Side-chain changes in a minibinder against the head-to-tail stopper

The target was the head-to-tail stopper protein: MLKPPMNNDVIIFVDTGQKDRNGRPITTPVESKGRVRFKTNSVKTPEGTVVSTTTMIDLPHDAPIDFYNEISYVHPSNNKVYKGKIETIDDATNFAGNRIFYRTVTLA

The starting binder had 67 residues: SELEDLIKKLFKNPSDETGKKLVDFIKKNADKEEAKKLIEKFYEKYNLKDEYSEDLFQRIIMDIEDD

A model of the two together, with the target as the first chain:
């Protein structure tokens, strides 16, 4: 059976619905497994070529994610912890549309 | 065979439409393990590396196994 190999450790920062005294959302860290992927994009501009990298994470179907929540991961090449905000969420479903197999996010 | 034709159509035009047609056909008419092996063979041959195609392939295999 083929499934995305979810061998990376990630932390999903789940919004509690409450805010601190500075007005920032209070979050709870939730440990999860995932598959961290990177897509490199390049765009030519009048000033030159701009290269960007999009971080994508495949997550379990029941991952407690929402837009703009943060996820942290350990980059395999340098072992540094990176954190990004969820920009997009795509659910991989059966073709009937009634079951989520896994979820894929992109980070800003 | 009709199975092979549907797989060829999927790999020539990867889409939710071609994927759904293949899955629906397999669930009604084909041995699931034989179908999975054939799909994997075509996947290796066609070398589709874009994110949409990878996700589509994973969804097809998981959907076949789900029922």
């Amino acid at each position: 059976m083929l499934k995305p190999p979810m061998n990376n450790d990630v932390i999903i920062f789940v919004d509690t619905g409450q805010k601190d005294r500075n007005g920032r959302p209070i979050t709870t860290p939730v440990e999860s497994k995932g598959r961290v992927r990177f897509k490199t994009n390049s765009v030519k501009t009048p000033e030159g070529t701009v290269v960007s990298t999009t971080t994508m994470i495949d997550l379990p179907h029941d991952a407690p994610i929402d837009f703009y929540n943060e996820i942290s991961y350990v980059h395999p090449s340098n072992n540094k912890v990176y954190k990004g905000k969820i920009e997009t969420i795509d659910d991989a479903t059966n073709f009937a549309g009634n079951r989520i197999f896994y979820r894929t996010v992109t980070l800003a | 065979s009709e199975l092979e034709d549907l797989i060829k159509k999927l790999f020539k035009n990867p889409s939710d439409e071609t994927g759904k047609k293949l899955v629906d056909f397999i669930k009604k008419n084909a041995d699931k393990e034989e179908a999975k092996k054939l799909i994997e063979k075509f996947y290796e041959k066609y070398n589709l590396k874009d994110e949409y195609s990878e996700d589509l392939f994973q969804r097809i295999i998981m959907d076949i196994e789900d029922d």

All structures and binding outcomes were computed with a model, not measured.

(1) The first variant changed the binder's F to L at position 11 and I to V at position 61. F11 had no steady target contact, while I61 lay against target L2. The pair was predicted to impair binding, and the starting design remained the incumbent. No reliable complex was modelled, so effects on the fold could not be separated from effects at the interface.

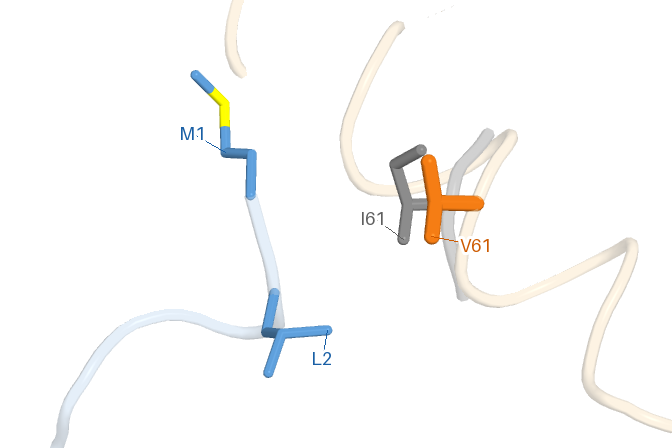
I to V at binder position 61 near target M1 and L2, with the old side chain gray, the new one orange and target residues blue. Throughout, dashed lines are the polar contacts of just the one model drawn; a bond that most other predictions lack is treated as absent in the text.

(2) Binder helix 4 received L to F at position 56 and D to F at position 63. Both original residues touched target F95; D63 also hydrogen-bonded to its backbone and met target N94 and F101. Weaker binding was computed, and the incumbent stayed. The variant's placement was uncertain, but phenylalanine could not supply that hydrogen bond, and two added rings may have crowded the site.

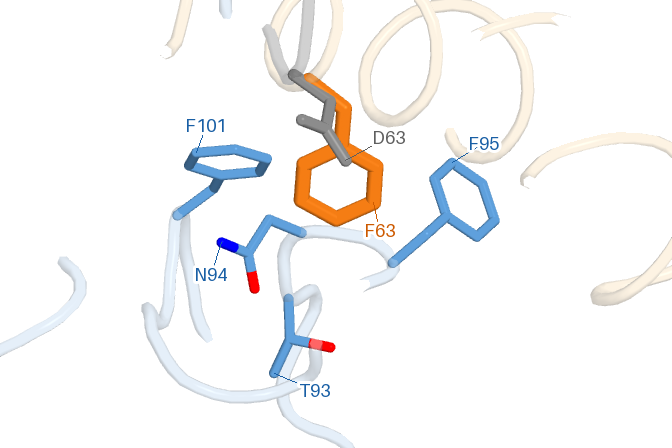
D to F at binder position 63, overlaid on the incumbent's pose beside target T93, N94, F95 and F101.

(3) A single mutation, E to I at position 54, replaced a binder residue that only grazed target R37. It was predicted to harm binding and was dropped. No dependable pose emerged, though removing a negative charge near target R35 and R37 plausibly cost electrostatic attraction.

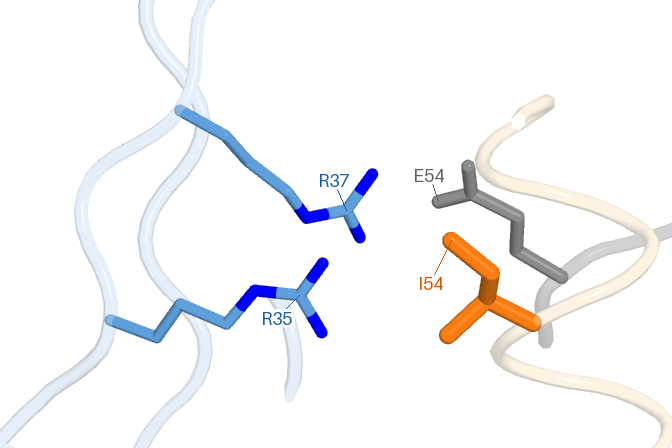
E to I at binder position 54, with target R35 and R37.

(4) The mutations were V to A at position 23 and E to A at position 40. Binder V23 had rested on target F95, and E40 on target L2. This variant was expected to bind less avidly than the incumbent and was set aside. Its binding geometry was unresolved; the short alanines may have left either hydrophobic target residue less covered.

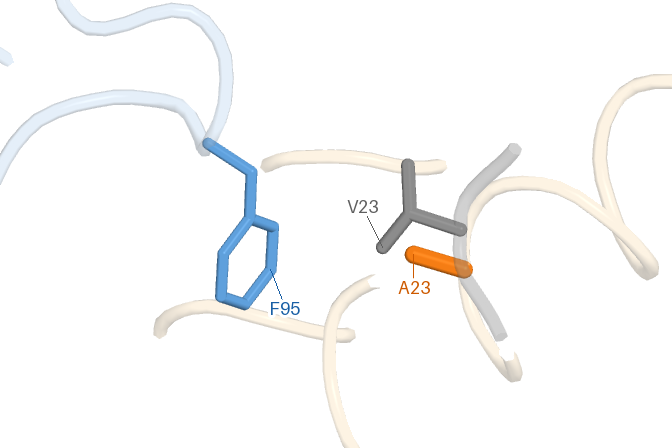
V to A at binder position 23, with target F95.

(5) This variant combined S to T at position 53, I to V at positions 60 and 61, and E to A at position 65. Binder I60 had touched target F95 and I61 target L2; the others had no lasting contact. Predicted binding strength seemed lower than for the incumbent, which was retained. Without a trustworthy complex, no individual mutation could be blamed.

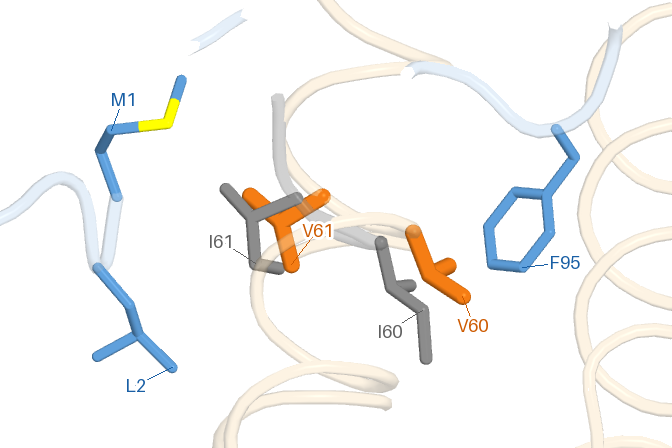
I to V at binder positions 60 and 61, with target M1, L2 and F95.

(6) The next mutation was D to H at position 55. Binder D55 had formed a salt bridge with target R37 and a hydrogen bond with target Y102, while lying near target D58. In predicted binding, this was an improvement, and the variant became the incumbent. H55 hydrogen-bonded to both former partners and packed against Y102, and binder E51 gained a salt bridge to R37. Histidine probably relieved repulsion from D58 while preserving polar contacts.

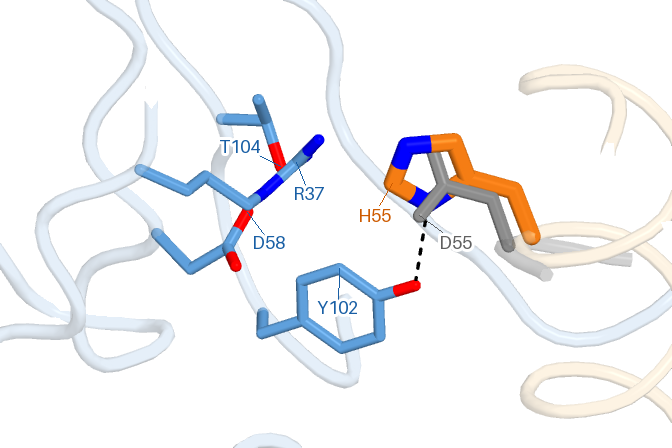
D to H at binder position 55, with target R37, D58, Y102 and T104.

(7) The binder received E to Q at position 51 and D to G at position 66. E51 had paired with target R37 and touched M56; D66 had paired with target R99 and touched F101. The mutations were predicted to impair binding severely and were discarded. The model could not place the variant confidently, perhaps because charge pairs at both ends of the binding helix were gone.

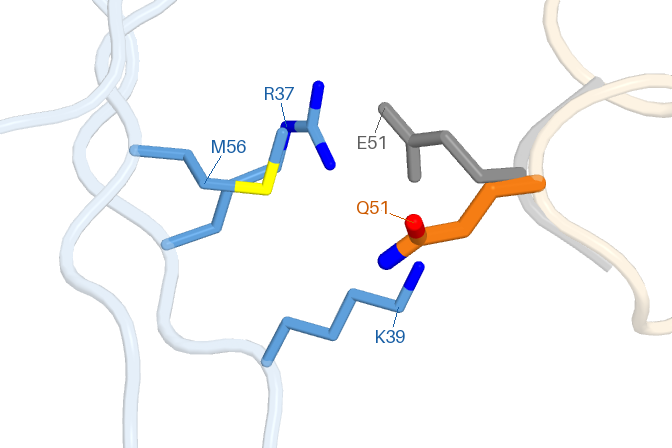
E to Q at binder position 51, overlaid on the incumbent's pose beside target R37, K39 and M56.

(8) Four binder mutations came together: E to D at position 51, H to Y at position 55, R to W at position 59 and D to L at position 63. E51 and H55 had shared target R37, while R59 and D63 hydrogen-bonded to the target backbone at T93 and F95, respectively. Much weaker binding was computed, leaving the incumbent in place. No clear pose was found; added bulk and the loss of those backbone bonds were plausible causes.

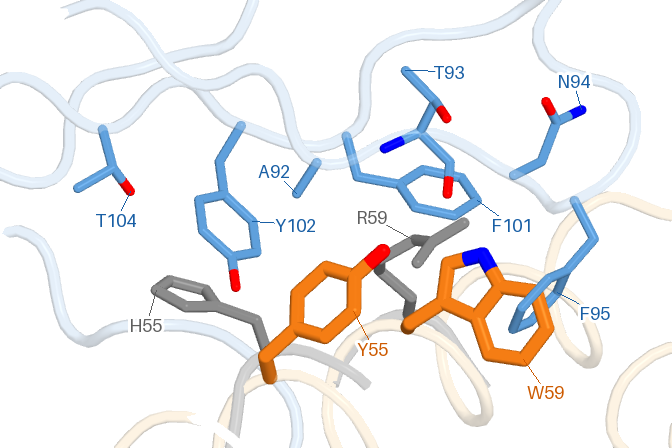
H to Y at binder position 55 and R to W at position 59, overlaid on the incumbent's pose near target A92, T93, F95 and Y102.

(9) This variant paired E to D at position 51 with Q to F at position 58. Binder E51 had contacted target R37 and M56; Q58 had touched target L2 and Y102 and hydrogen-bonded to the K3 backbone. The pair was predicted to benefit binding and was carried forward. D51 kept the R37 salt bridge, F58 lay against target M1, L2, K3, P4 and Y102, and binder H55 shifted its packing from Y102 to target A92. The new ring may have filled this largely nonpolar patch better, although neither mutation was tested alone.

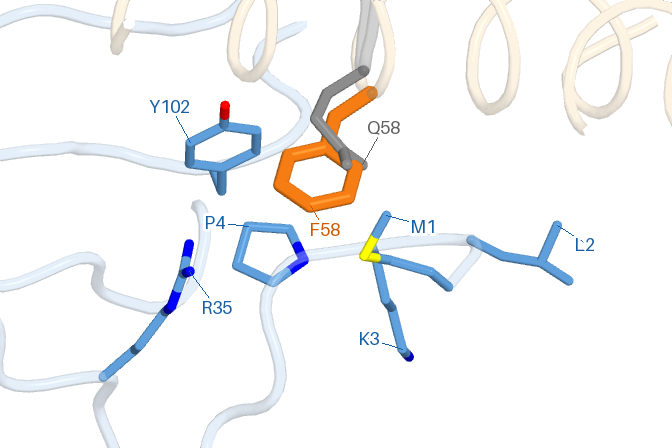
Q to F at binder position 58, with target M1 through P4, R35 and Y102.

(10) The binder mutations were G to S at position 19, F to I at position 58, I to F at position 61 and D to E at position 66. G19 had brushed target F95, F58 and I61 had met the target's N-terminal segment, and D66 had paired with target R99. The variant was expected to bind far less avidly than the incumbent and was rejected. S19 packed against F95, but I58 lost target K3, F61 moved from target L2 to M1, and E66 traded its salt bridge for a hydrogen bond to target N94. Losing the ring at 58 or the charge pair may have mattered most.

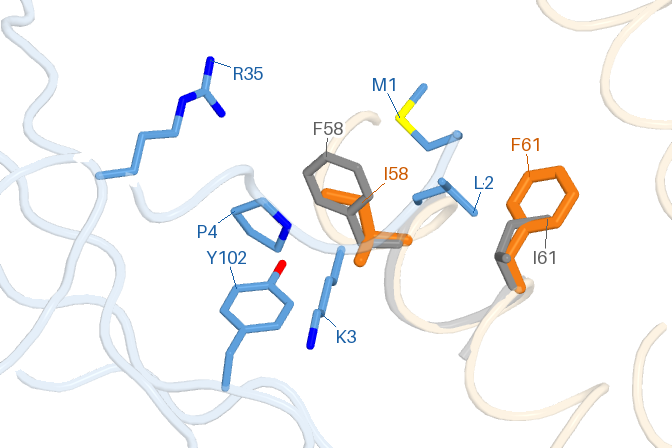
F to I at binder position 58 and I to F at position 61, with target M1 through P4 and Y102.

(11) This variant carried K to R at position 20, V to W at position 23, L to F at position 56 and F to I at position 58. The first three binder residues had surrounded target F95, while F58 spanned the target's N-terminus and Y102. Modelled binding strength seemed far lower than for the incumbent, which stood. No credible complex formed, possibly because larger side chains left F95 too little room.

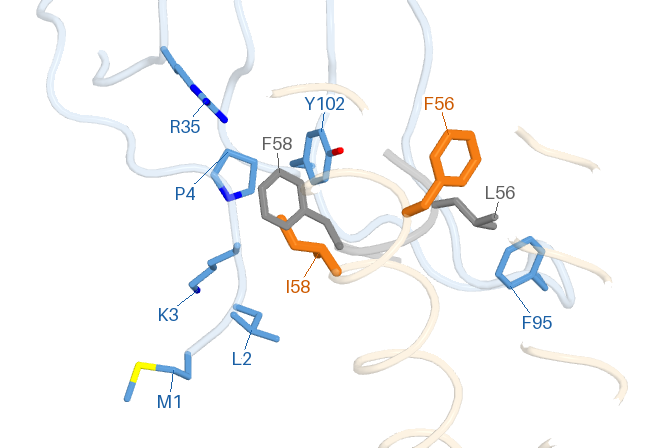
F to I at binder position 58 and L to F at position 56, with target M1 through P4, F95 and Y102.

(12) The mutations were D to Y at position 16 and R to H at position 59. Both binder residues had touched target F95, and R59 also reached target A92 and the T93 backbone. In predicted binding, this was a large step backward, and neither was kept. The pose was uncertain, but histidine may have been too short to replace arginine's backbone hydrogen bond.

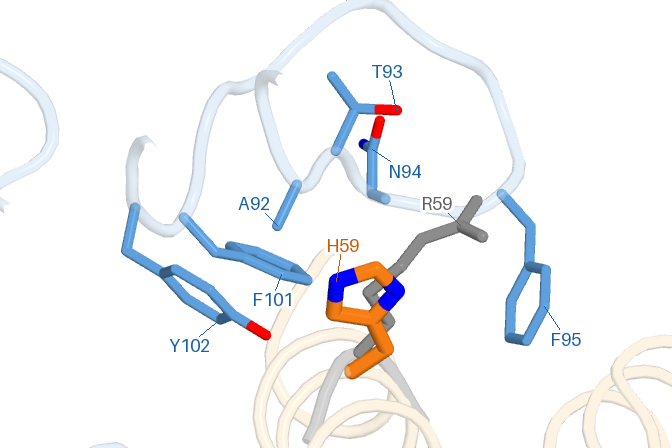
R to H at binder position 59, with target A92 through F95, F101 and Y102.

(13) The binder received I to V at positions 26 and 61. I26 had no persistent target contact, and I61 had leaned on target L2. The pair was predicted to improve binding, giving a new incumbent. V61 still touched L2 and V26 stayed out of steady contact, so the contacts did not explain the gain. Valine at 61 had also appeared in variants 1 and 5, suggesting that its companions or background accounted for those losses.

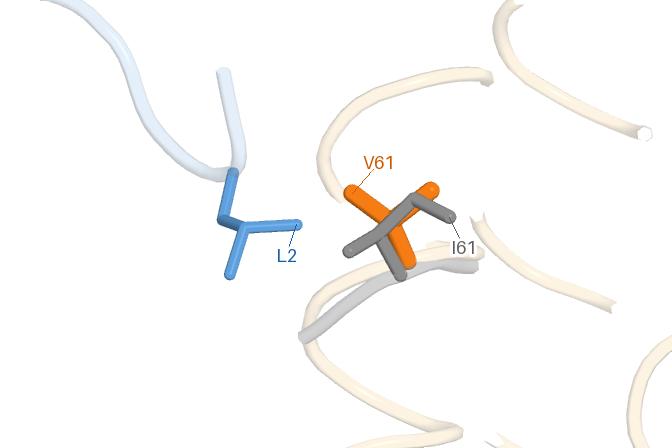
I to V at binder position 61, with target L2.

(14) The sole mutation was D to N at position 63, where the binder had touched target N94, F95 and F101 and hydrogen-bonded to the F95 backbone. Far weaker binding was computed, and aspartate was retained. N63 made the same contacts, which therefore offered no explanation. A charged carboxylate may have accepted the backbone hydrogen bond more strongly than a neutral amide.

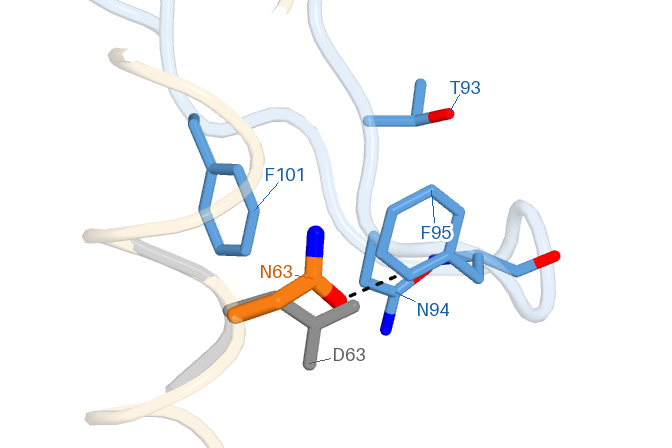
D to N at binder position 63, with target T93, N94, F95 and F101.

(15) This variant joined V to P at position 23, D to E at position 51, E to V at position 54 and L to F at position 56. Binder V23 and L56 had flanked target F95; D51 had formed salt bridges with target R37 and K39, and E54 with target R35. The set was predicted to be very harmful to binding and was dropped. No reliable pose remained. Proline may have disrupted binder helix 2, and valine could not pair with R35.

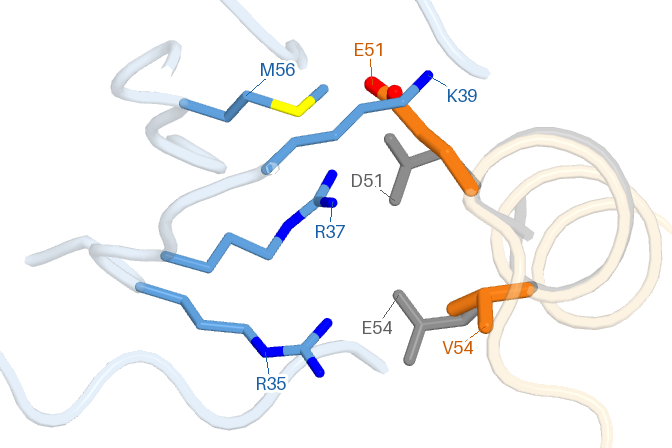
D to E at binder position 51 and E to V at position 54, overlaid on the incumbent's pose beside target R35, R37, K39 and M56.

(16) The binder mutations were N to E at position 13, L to V at position 48, I to V at position 60 and D to N at position 67. Only I60 had a steady partner, target F95; the others lay in loops. The variant was predicted to bind more avidly than the incumbent and replaced it. V60 still touched F95. Binder E40 and Y43 gained contacts with target L2, and H55 a hydrogen bond to target R37, while D51 lost its bridge to target K39 and H55 its packing on target A92. A small repositioning may have helped, but no single mutation could be credited.

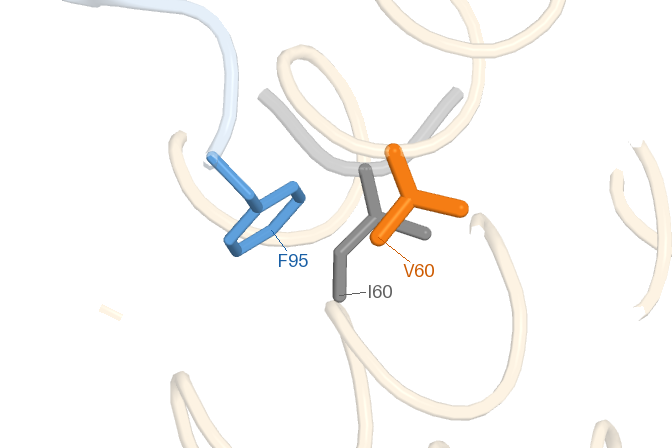
I to V at binder position 60, with target F95.

Variant 16 was the best overall, with a confidently modelled interface and much better predicted binding than the start. Its sequence was: SELEDLIKKLFKEPSDETGKKLVDFVKKNADKEEAKKLIEKFYEKYNVKDDYSEHLFFRVVMDIEDN

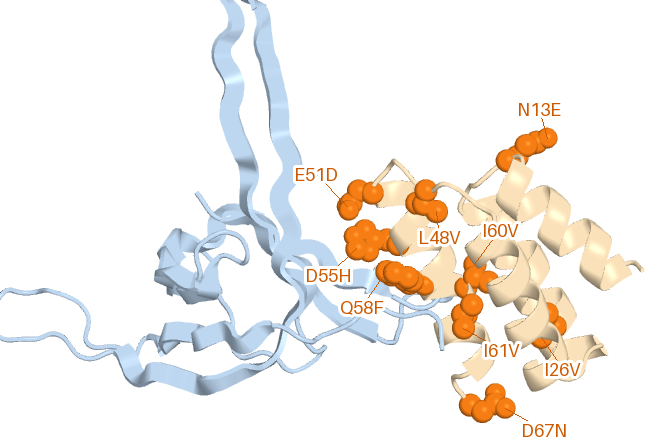
The final complex, with the target pale blue, the binder pale orange and side chains that differ from the start as orange spheres.

The predictions favored a binder that covered two hydrophobic patches, chiefly from helix 4. Target F95 was enclosed by binder D16, K20, V23, L56, R59, V60 and D63. The target's N-terminal segment and Y102 suited an aromatic ring at binder position 58, supported by Y43, V61 and M62.

Around these patches, the predictions favored acidic binder residues at 51, 54 and 66, facing target R37, R35 and R99, respectively, and histidine over aspartate at 55, near target D58. Binder R59 and D63 held the target backbone, and even asparagine was a poor substitute at 63. Variants that removed these polar contacts or put bulkier residues around target F95 were disfavored, although most carried several mutations, leaving the clearest evidence at binder positions 54, 55 and 63.